Researcher: The target is a DUF3006 domain-containing protein from Alkalicoccobacillus, possibly just one domain of it: MKKAVLDRFEDHDLAVLLIGENEKEYNVSRSILPKEVKEGSHLFVKLENDIVHSVTLDEEATKATENRIHNKMDKLREMKKMKRRSK

The starting binder is a nanobody: QVQLQESGGGLVQAGGSLRLSCAASGTTLEILIVGWYRQAPGKERELVASIFPDGNAKYADSVKGRFTISRDNAKNTVYLQMNSLKPEDTAVYYCAVGNSPSYRSGRYFGYWGQGTQVTVSS

How does it sit?

Modeller: Every structure and binding change here comes from computation, with nothing measured in a lab. Numbering runs sequentially along each chain, without an antibody scheme.

In CDR1, Ile31 rests on the target's Ser29 and Ile32, and Leu32 on its Ile51. In CDR2, Phe52, Asp54 and Asn56 gather around target His12, while Pro53 lies against target Leu14 and Ser29. In CDR3, Asn99 pairs backbones with a target strand at Asn27, Pro101 meets target Glu25, and Gly110 and Tyr111 sit by target Asn49. Each design is compared with the parent, the best one so far.

Researcher: What do D54T and P101I do? Asp54 hydrogen-bonds to target His12, including backbone to backbone, and Pro101 rests on target Glu25.

Modeller: The modelled interface deteriorates, and no reliable pose emerges. Both new side chains branch near the backbone, which may disturb loop shapes that aspartate and proline support.

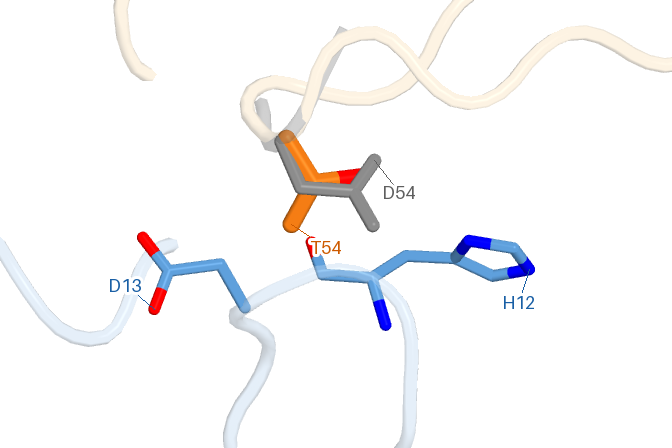
D54T, overlaid on the parent's pose near target His12 and Asp13, with the old side chain gray, the new one orange and target residues blue. These views use one predicted model apiece and draw its polar contacts as dashes; the text counts only contacts that most of the models share.

Researcher: How about F52L, N99D and G110R? Phe52 leans on target His12, Asn99 bonds to the target backbone at Asn27 and Val52, and Gly110's backbone bonds to target Asn49.

Modeller: This design is predicted to bind worse, and its placement is uncertain. Aspartate lacks asparagine's side-chain hydrogen-bond donor, and arginine needs far more room than glycine. Either could matter, as could losing the aromatic ring.

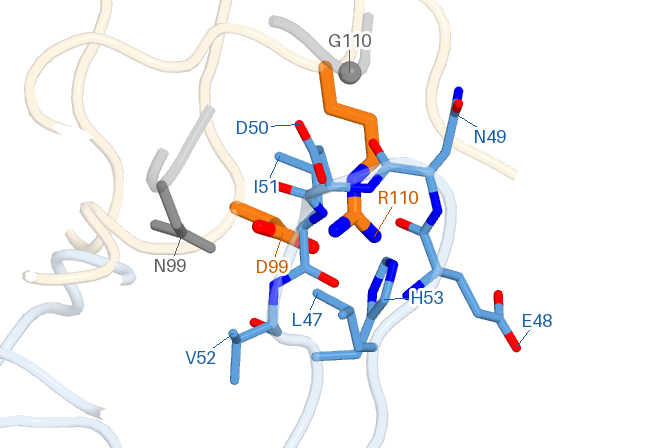
N99D and G110R, overlaid on the parent's pose beside target residues Leu47 to His53.

Researcher: D54S and N56T both change residues that touch target His12. What happens?

Modeller: Predicted binding is worse, with no dependable pose. Serine and threonine can hydrogen-bond, but their short hydroxyl side chains may not reproduce the fit around the histidine.

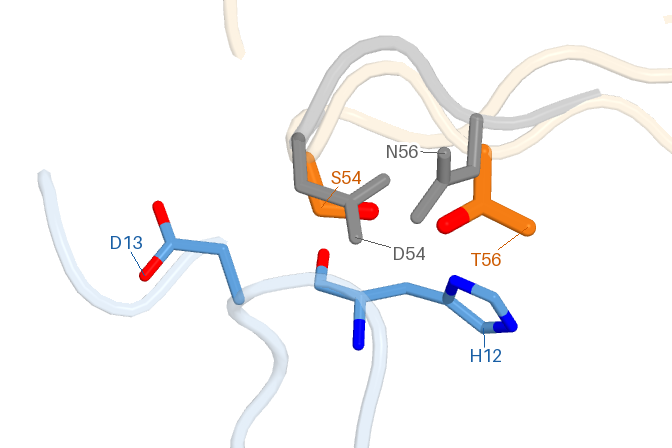
D54S and N56T, overlaid on the parent's pose near target His12 and Asp13.

Researcher: Take P53V, K58D and Y108N. Pro53 sits against target Leu14 and Ser29, Lys58 grazes target His12, and Tyr108 brushes target Lys24 and Asp50.

Modeller: The modelled interface deteriorates, leaving the docking unresolved. Pro53 has the most substantial contact of these, so its loss is a plausible cause, though it isn't isolated.

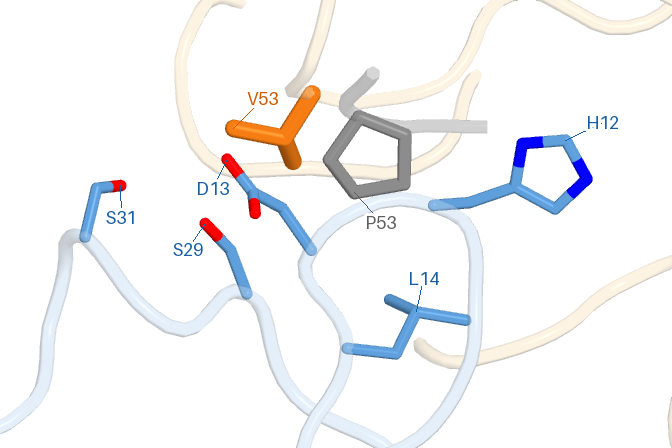
P53V with target His12, Asp13, Leu14, Ser29 and Ser31.

Researcher: And P53V with P101V and G110K? The prolines touch target Leu14, Ser29 and Glu25, and Gly110 bonds to target Asn49.

Modeller: It is predicted to bind worse and finds no convincing position. Valine is hydrophobic but lacks proline's backbone-restraining ring, so CDR2 and CDR3 may both loosen. The long lysine may also fit poorly.

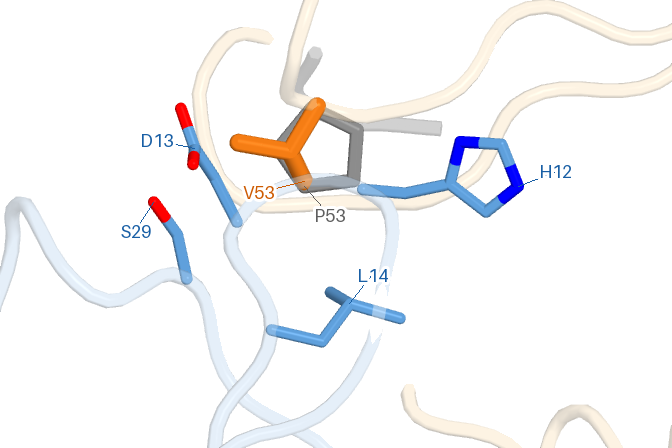
P53V with target His12, Asp13, Leu14 and Ser29.

Researcher: What about P53K and G98Q? Pro53 covers target Leu14 and Ser29, while Gly98 only skims target Ile51.

Modeller: The modelled interface deteriorates, and the pose is unreliable. A flexible, charged lysine seems a poor partner for leucine, and glutamine adds bulk where there was no side chain.

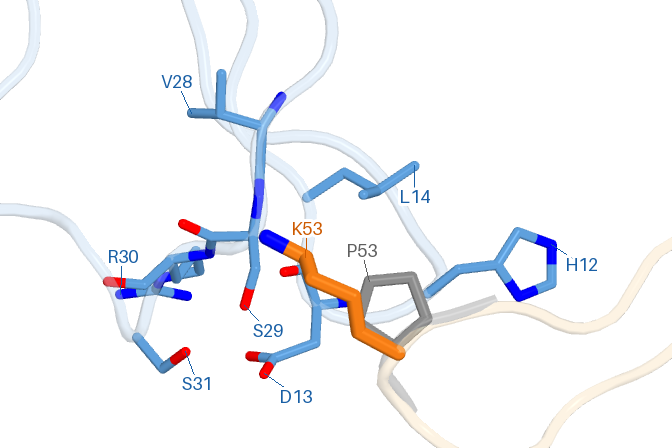
P53K, overlaid on the parent's pose near target His12, Leu14 and Ser29.

Researcher: Consider I31V and S100D. Ile31 packs against target Ser29 and Ile32, and Ser100 lightly touches target Asn27.

Modeller: The modelled interface improves, and this design becomes the parent. Val31 keeps the same partners. Asp100 forms a salt bridge with target Lys24, though it also nears the like-charged target Asp50. Elsewhere, Phe52 gains contact with target Leu14, and Asp54 loses its backbone pairing with target His12. The salt bridge may help, but the smaller valine could contribute too.

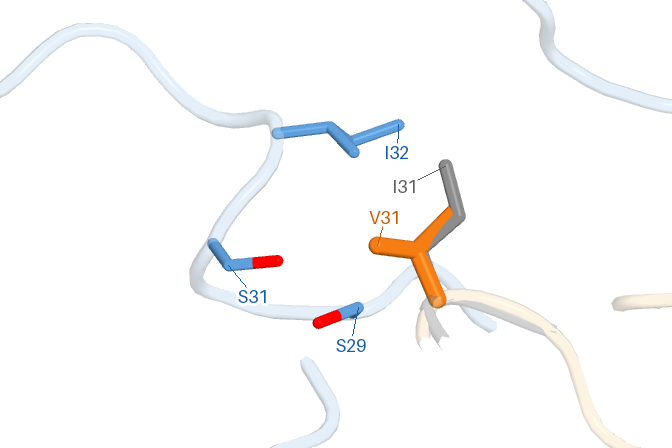
I31V with target Ser29, Ser31 and Ile32.

Researcher: From that parent, what do D54R, N99H and Y111N do? Asp54 bonds to target His12 and touches target Asp13, Asn99 pairs with target Asn27, and Tyr111 lies on target Asn49 and Ile51.

Modeller: Predicted binding is far worse, with no trustworthy pose. The edits reverse a charge beside the histidine, put a ring at the strand pairing and strip aromatic cover from the isoleucine. Any could be responsible.

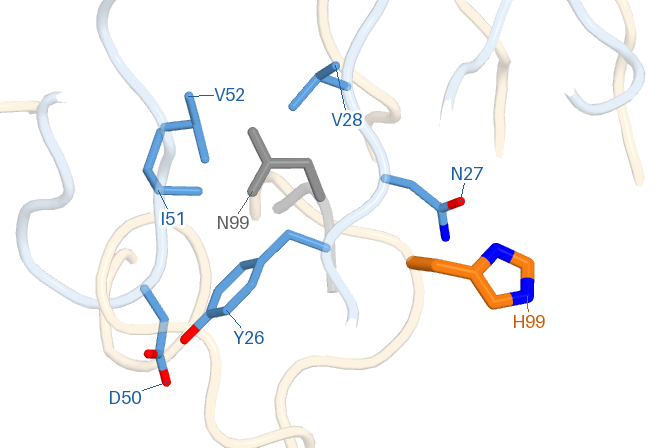
N99H, overlaid on the parent's pose near target Tyr26, Asn27, Ile51 and Val52.

Researcher: How does D54S fare with F109Y? Asp54 holds target His12, and Phe109 just reaches target Asn49 and Asp50.

Modeller: The modelled interface deteriorates sharply, and the placement becomes uncertain. F109Y only adds a hydroxyl at the margin, so losing the carboxylate beside the histidine seems the likelier cause.

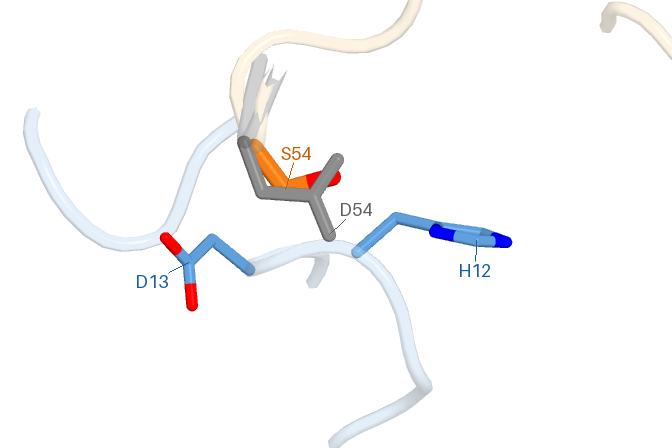
D54S, overlaid on the parent's pose near target His12 and Asp13.

Researcher: What of K58R and D100F? Lys58 grazes target His12, and Asp100 makes the salt bridge to target Lys24.

Modeller: This one is predicted to bind much worse, without a settled pose. K58R preserves the charge, so suspicion falls on phenylalanine, which cannot form the bridge and brings a large ring into polar surroundings.

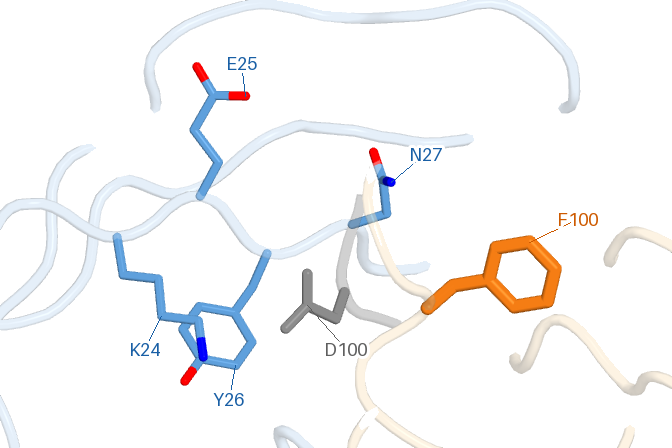
D100F, overlaid on the parent's pose beside target Lys24, Glu25, Tyr26 and Asn27.

Researcher: Now V31I, D54N and Y111F. Val31 touches target Ser29 and Ile32, Asp54 bonds to target His12, and Tyr111 covers target Asn49 and Ile51.

Modeller: Conservative as those edits are, the modelled interface deteriorates greatly and no clear pose remains. Ile31 is compatible with the starting pose, which suggests that the lost charge at 54 or the lost hydroxyl at 111 matters more.

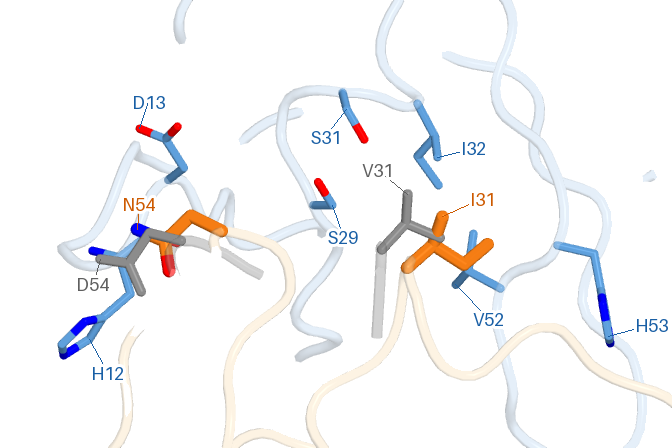
V31I and D54N with target His12, Asp13, Ser29 and Ile32.

Researcher: And D100K with P101T? Asp100 pairs with target Lys24, and Pro101 rests on target Glu25 and Tyr26.

Modeller: Binding is predicted to be worse, and the docking is doubtful. The new lysine could repel the target's lysine, while threonine gives up proline's rigidity.

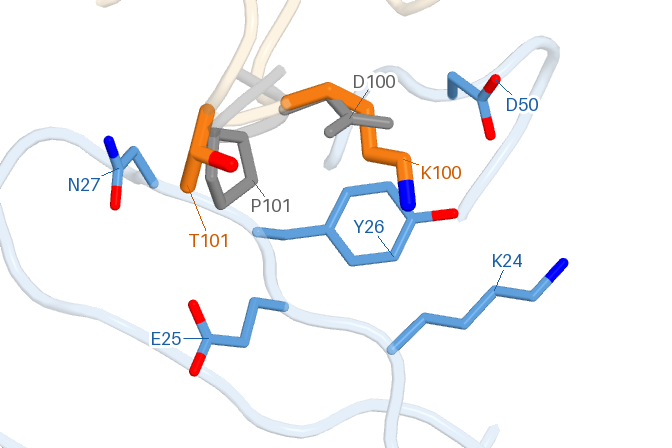
D100K and P101T with target Lys24, Glu25, Tyr26, Asn27 and Asp50.

Researcher: What happens with L32F, F52W and D54M? Leu32 now only brushes target Ile51, Phe52 lies on target His12 and Leu14, and Asp54 bonds to that histidine.

Modeller: The modelled interface deteriorates severely, with no credible pose. Larger rings may crowd the site, and methionine cannot replace aspartate's polar interaction.

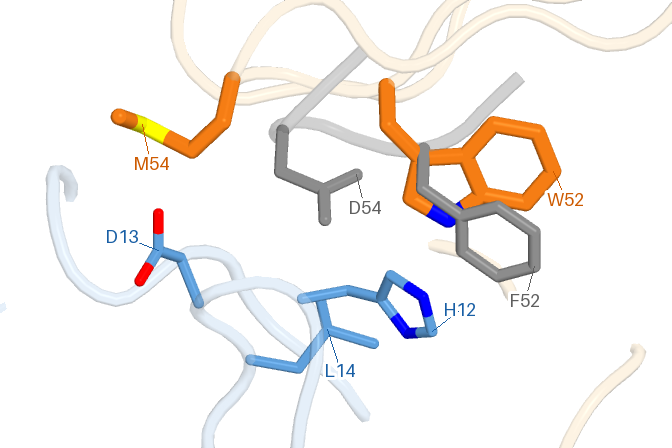
D54M and F52W with target His12, Asp13 and Leu14.

Researcher: Take V31I, P101F and F109Y. Val31 meets target Ser29 and Ile32, Pro101 meets target Glu25 and Tyr26, and Phe109 skims target Asn49 and Asp50.

Modeller: The design is predicted to bind worse, though it keeps a pose. Ile31 holds the same partners, Tyr109 grazes target Asp50, and Asp54 regains its backbone pairing with target His12. Phe101 makes no lasting contact, so losing proline's packing is a reasonable explanation.

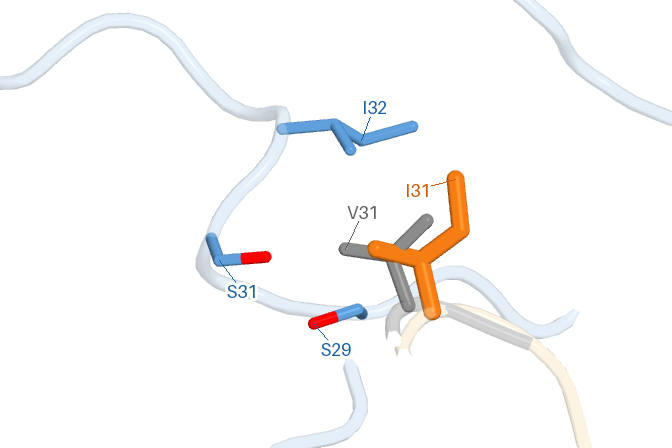
V31I with target Ser29, Ser31 and Ile32.

Researcher: How about N99Q, S102D and G110P? Asn99 pairs backbones with target Asn27, Ser102 has no steady partner, and Gly110 now barely reaches target Asn49 and Ile51.

Modeller: The modelled interface improves greatly, making this the parent. Gln99 keeps the backbone pairing, packs against target Tyr26, Asn27, Ile51 and Val52, and bonds to the backbone of that valine. Pro110 settles on target Asp50 and Ile51. Asp102 makes no steady contact, and Phe52 loses target Leu14.

Glutamine's longer reach probably fills the space between the target's strands while retaining an amide, and proline may add compact packing and stiffen CDR3. Their separate contributions are unknown.

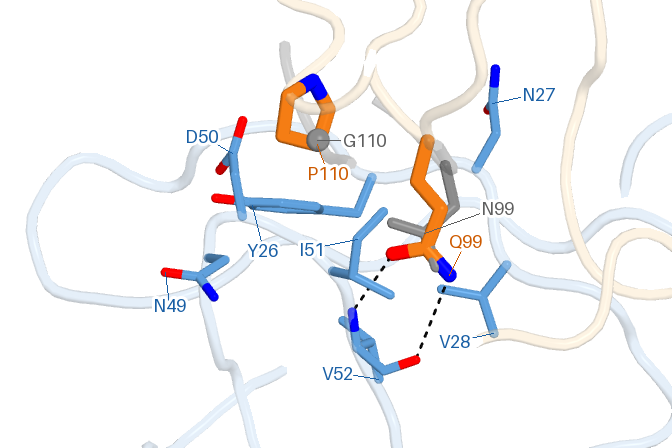
N99Q and G110P with target Tyr26, Asn27, Asp50, Ile51 and Val52.

Researcher: What do D100G, G106E and R107E do there? In this parent, Asp100 only brushes target Lys24 and Asn27, and Gly106 and Arg107 have no steady contacts.

Modeller: The design is predicted to bind better and is carried forward. Gly100 makes a backbone hydrogen bond to target Asn27, and Pro110 gains contact with target Asn49. Binder Ile33 loses its contact with target Asn27, and Gln99 its contact with target Tyr26.

With the salt bridge already gone, dropping the side chain may let the backbone fit the strand better. Neither glutamate touches the target steadily, so contacts don't explain any part they play.

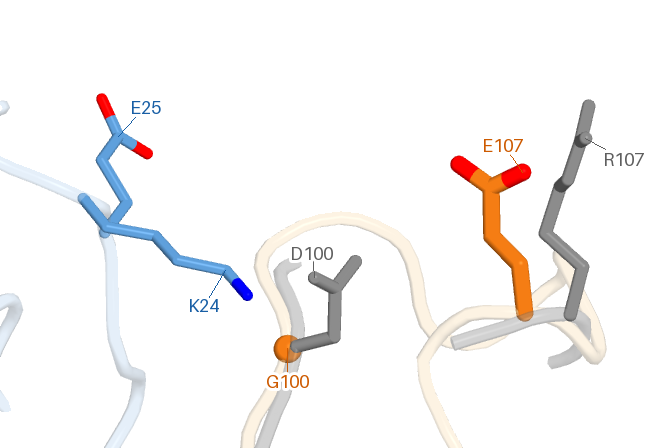
D100G and R107E with target Lys24 and Glu25.

Researcher: Consider D54S, N56R and G100Y. Asp54 and Asn56 flank target His12, and Gly100 bonds to target Asn27.

Modeller: Predicted binding is far worse, and the pose is unresolved. Tyrosine may obstruct the backbone's approach to the strand, while the CDR2 edits remove an acid and add a base beside the histidine.

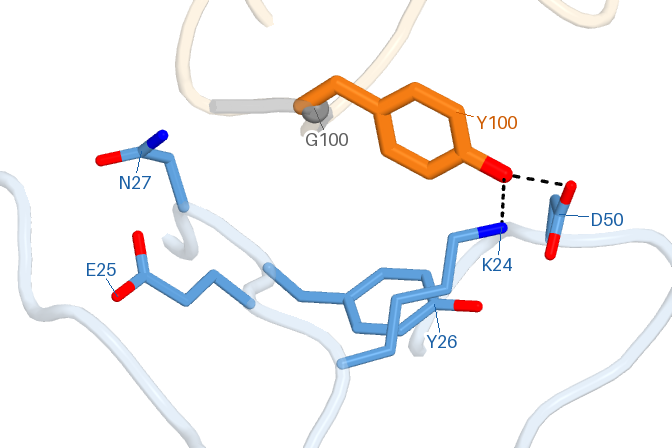
G100Y with target Lys24, Glu25, Tyr26, Asn27 and Asp50.

Researcher: And E30R with S105T? Neither Glu30 nor Ser105 has a steady target contact.

Modeller: The modelled interface is essentially unchanged, so the parent stays. Arg30 grazes target Ser31, Thr105 makes no lasting contact, and Asp54 loses its packing on target Asp13. Both edited positions appear peripheral.

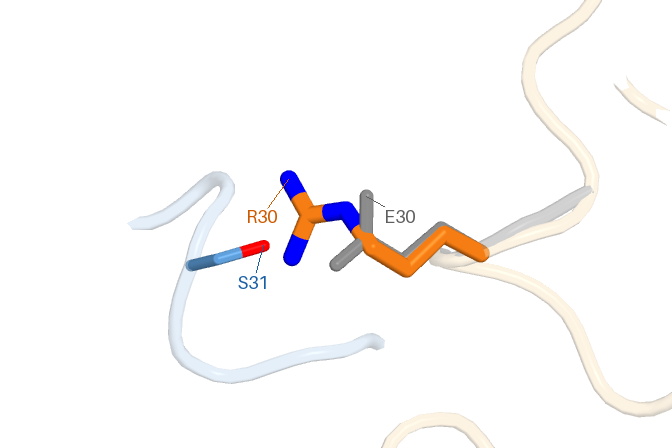
E30R with target Ser31.

Researcher: What about D54M and G100K? Asp54 bonds to target His12, and Gly100's backbone to target Asn27.

Modeller: The modelled interface deteriorates markedly, with no reliable placement. Methionine removes the carboxylate, and lysine brings length and positive charge near target Lys24. Either could disrupt the fit.

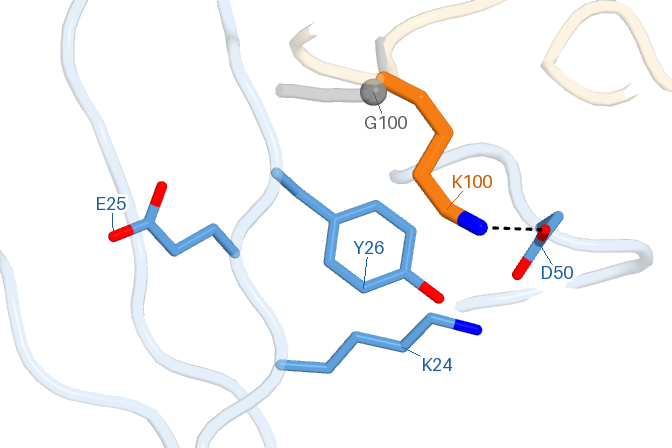
G100K with target Lys24, Glu25, Tyr26 and Asp50.

Researcher: Which design is best overall?

Modeller: The one carrying I31V, N99Q, S100G, S102D, G106E, R107E and G110P. It has a confident modelled interface and is predicted to bind far better than the start. Its sequence is: QVQLQESGGGLVQAGGSLRLSCAASGTTLEVLIVGWYRQAPGKERELVASIFPDGNAKYADSVKGRFTISRDNAKNTVYLQMNSLKPEDTAVYYCAVGQGPDYRSEEYFPYWGQGTQVTVSS

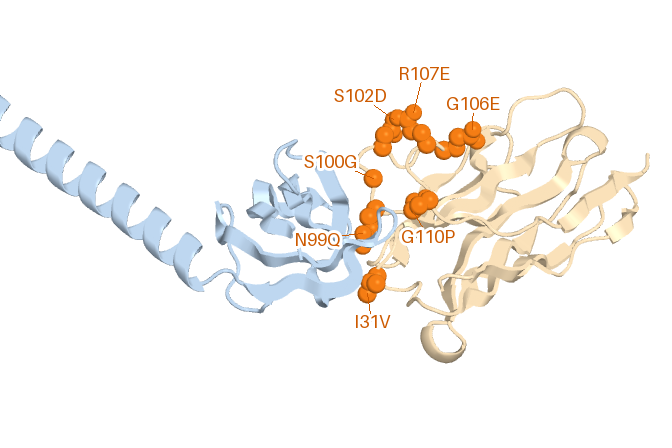
The whole final complex, with the target pale blue, the binder pale orange and side chains that differ from the start as orange spheres.

Researcher: So what does this target want from a binder?

Modeller: Along the target's strands, the predictions favor a close-fitting CDR3: glutamine at 99 reaching Asn27, Ile51 and Val52, glycine at 100 bonding to Asn27, and proline at 101 against Glu25. At the target's Asn49 to Ile51, they favor proline at 110 and tyrosine at 111, which both packs and hydrogen-bonds to Asn49.

Around target His12, they favor keeping the binder's aromatic Phe52, acidic Asp54 and polar Asn56, with Pro53 on target Leu14. In CDR1, modest aliphatic side chains suit the site, with Val31 on target Ile32 and Leu32 on target Ile51.

They disfavor replacing Asp54, Pro53 or Pro101, putting aromatic rings or lysine at 100, and placing long basic side chains at 110. Because every design combines edits, these preferences are inferred from patterns and are not established for any single residue.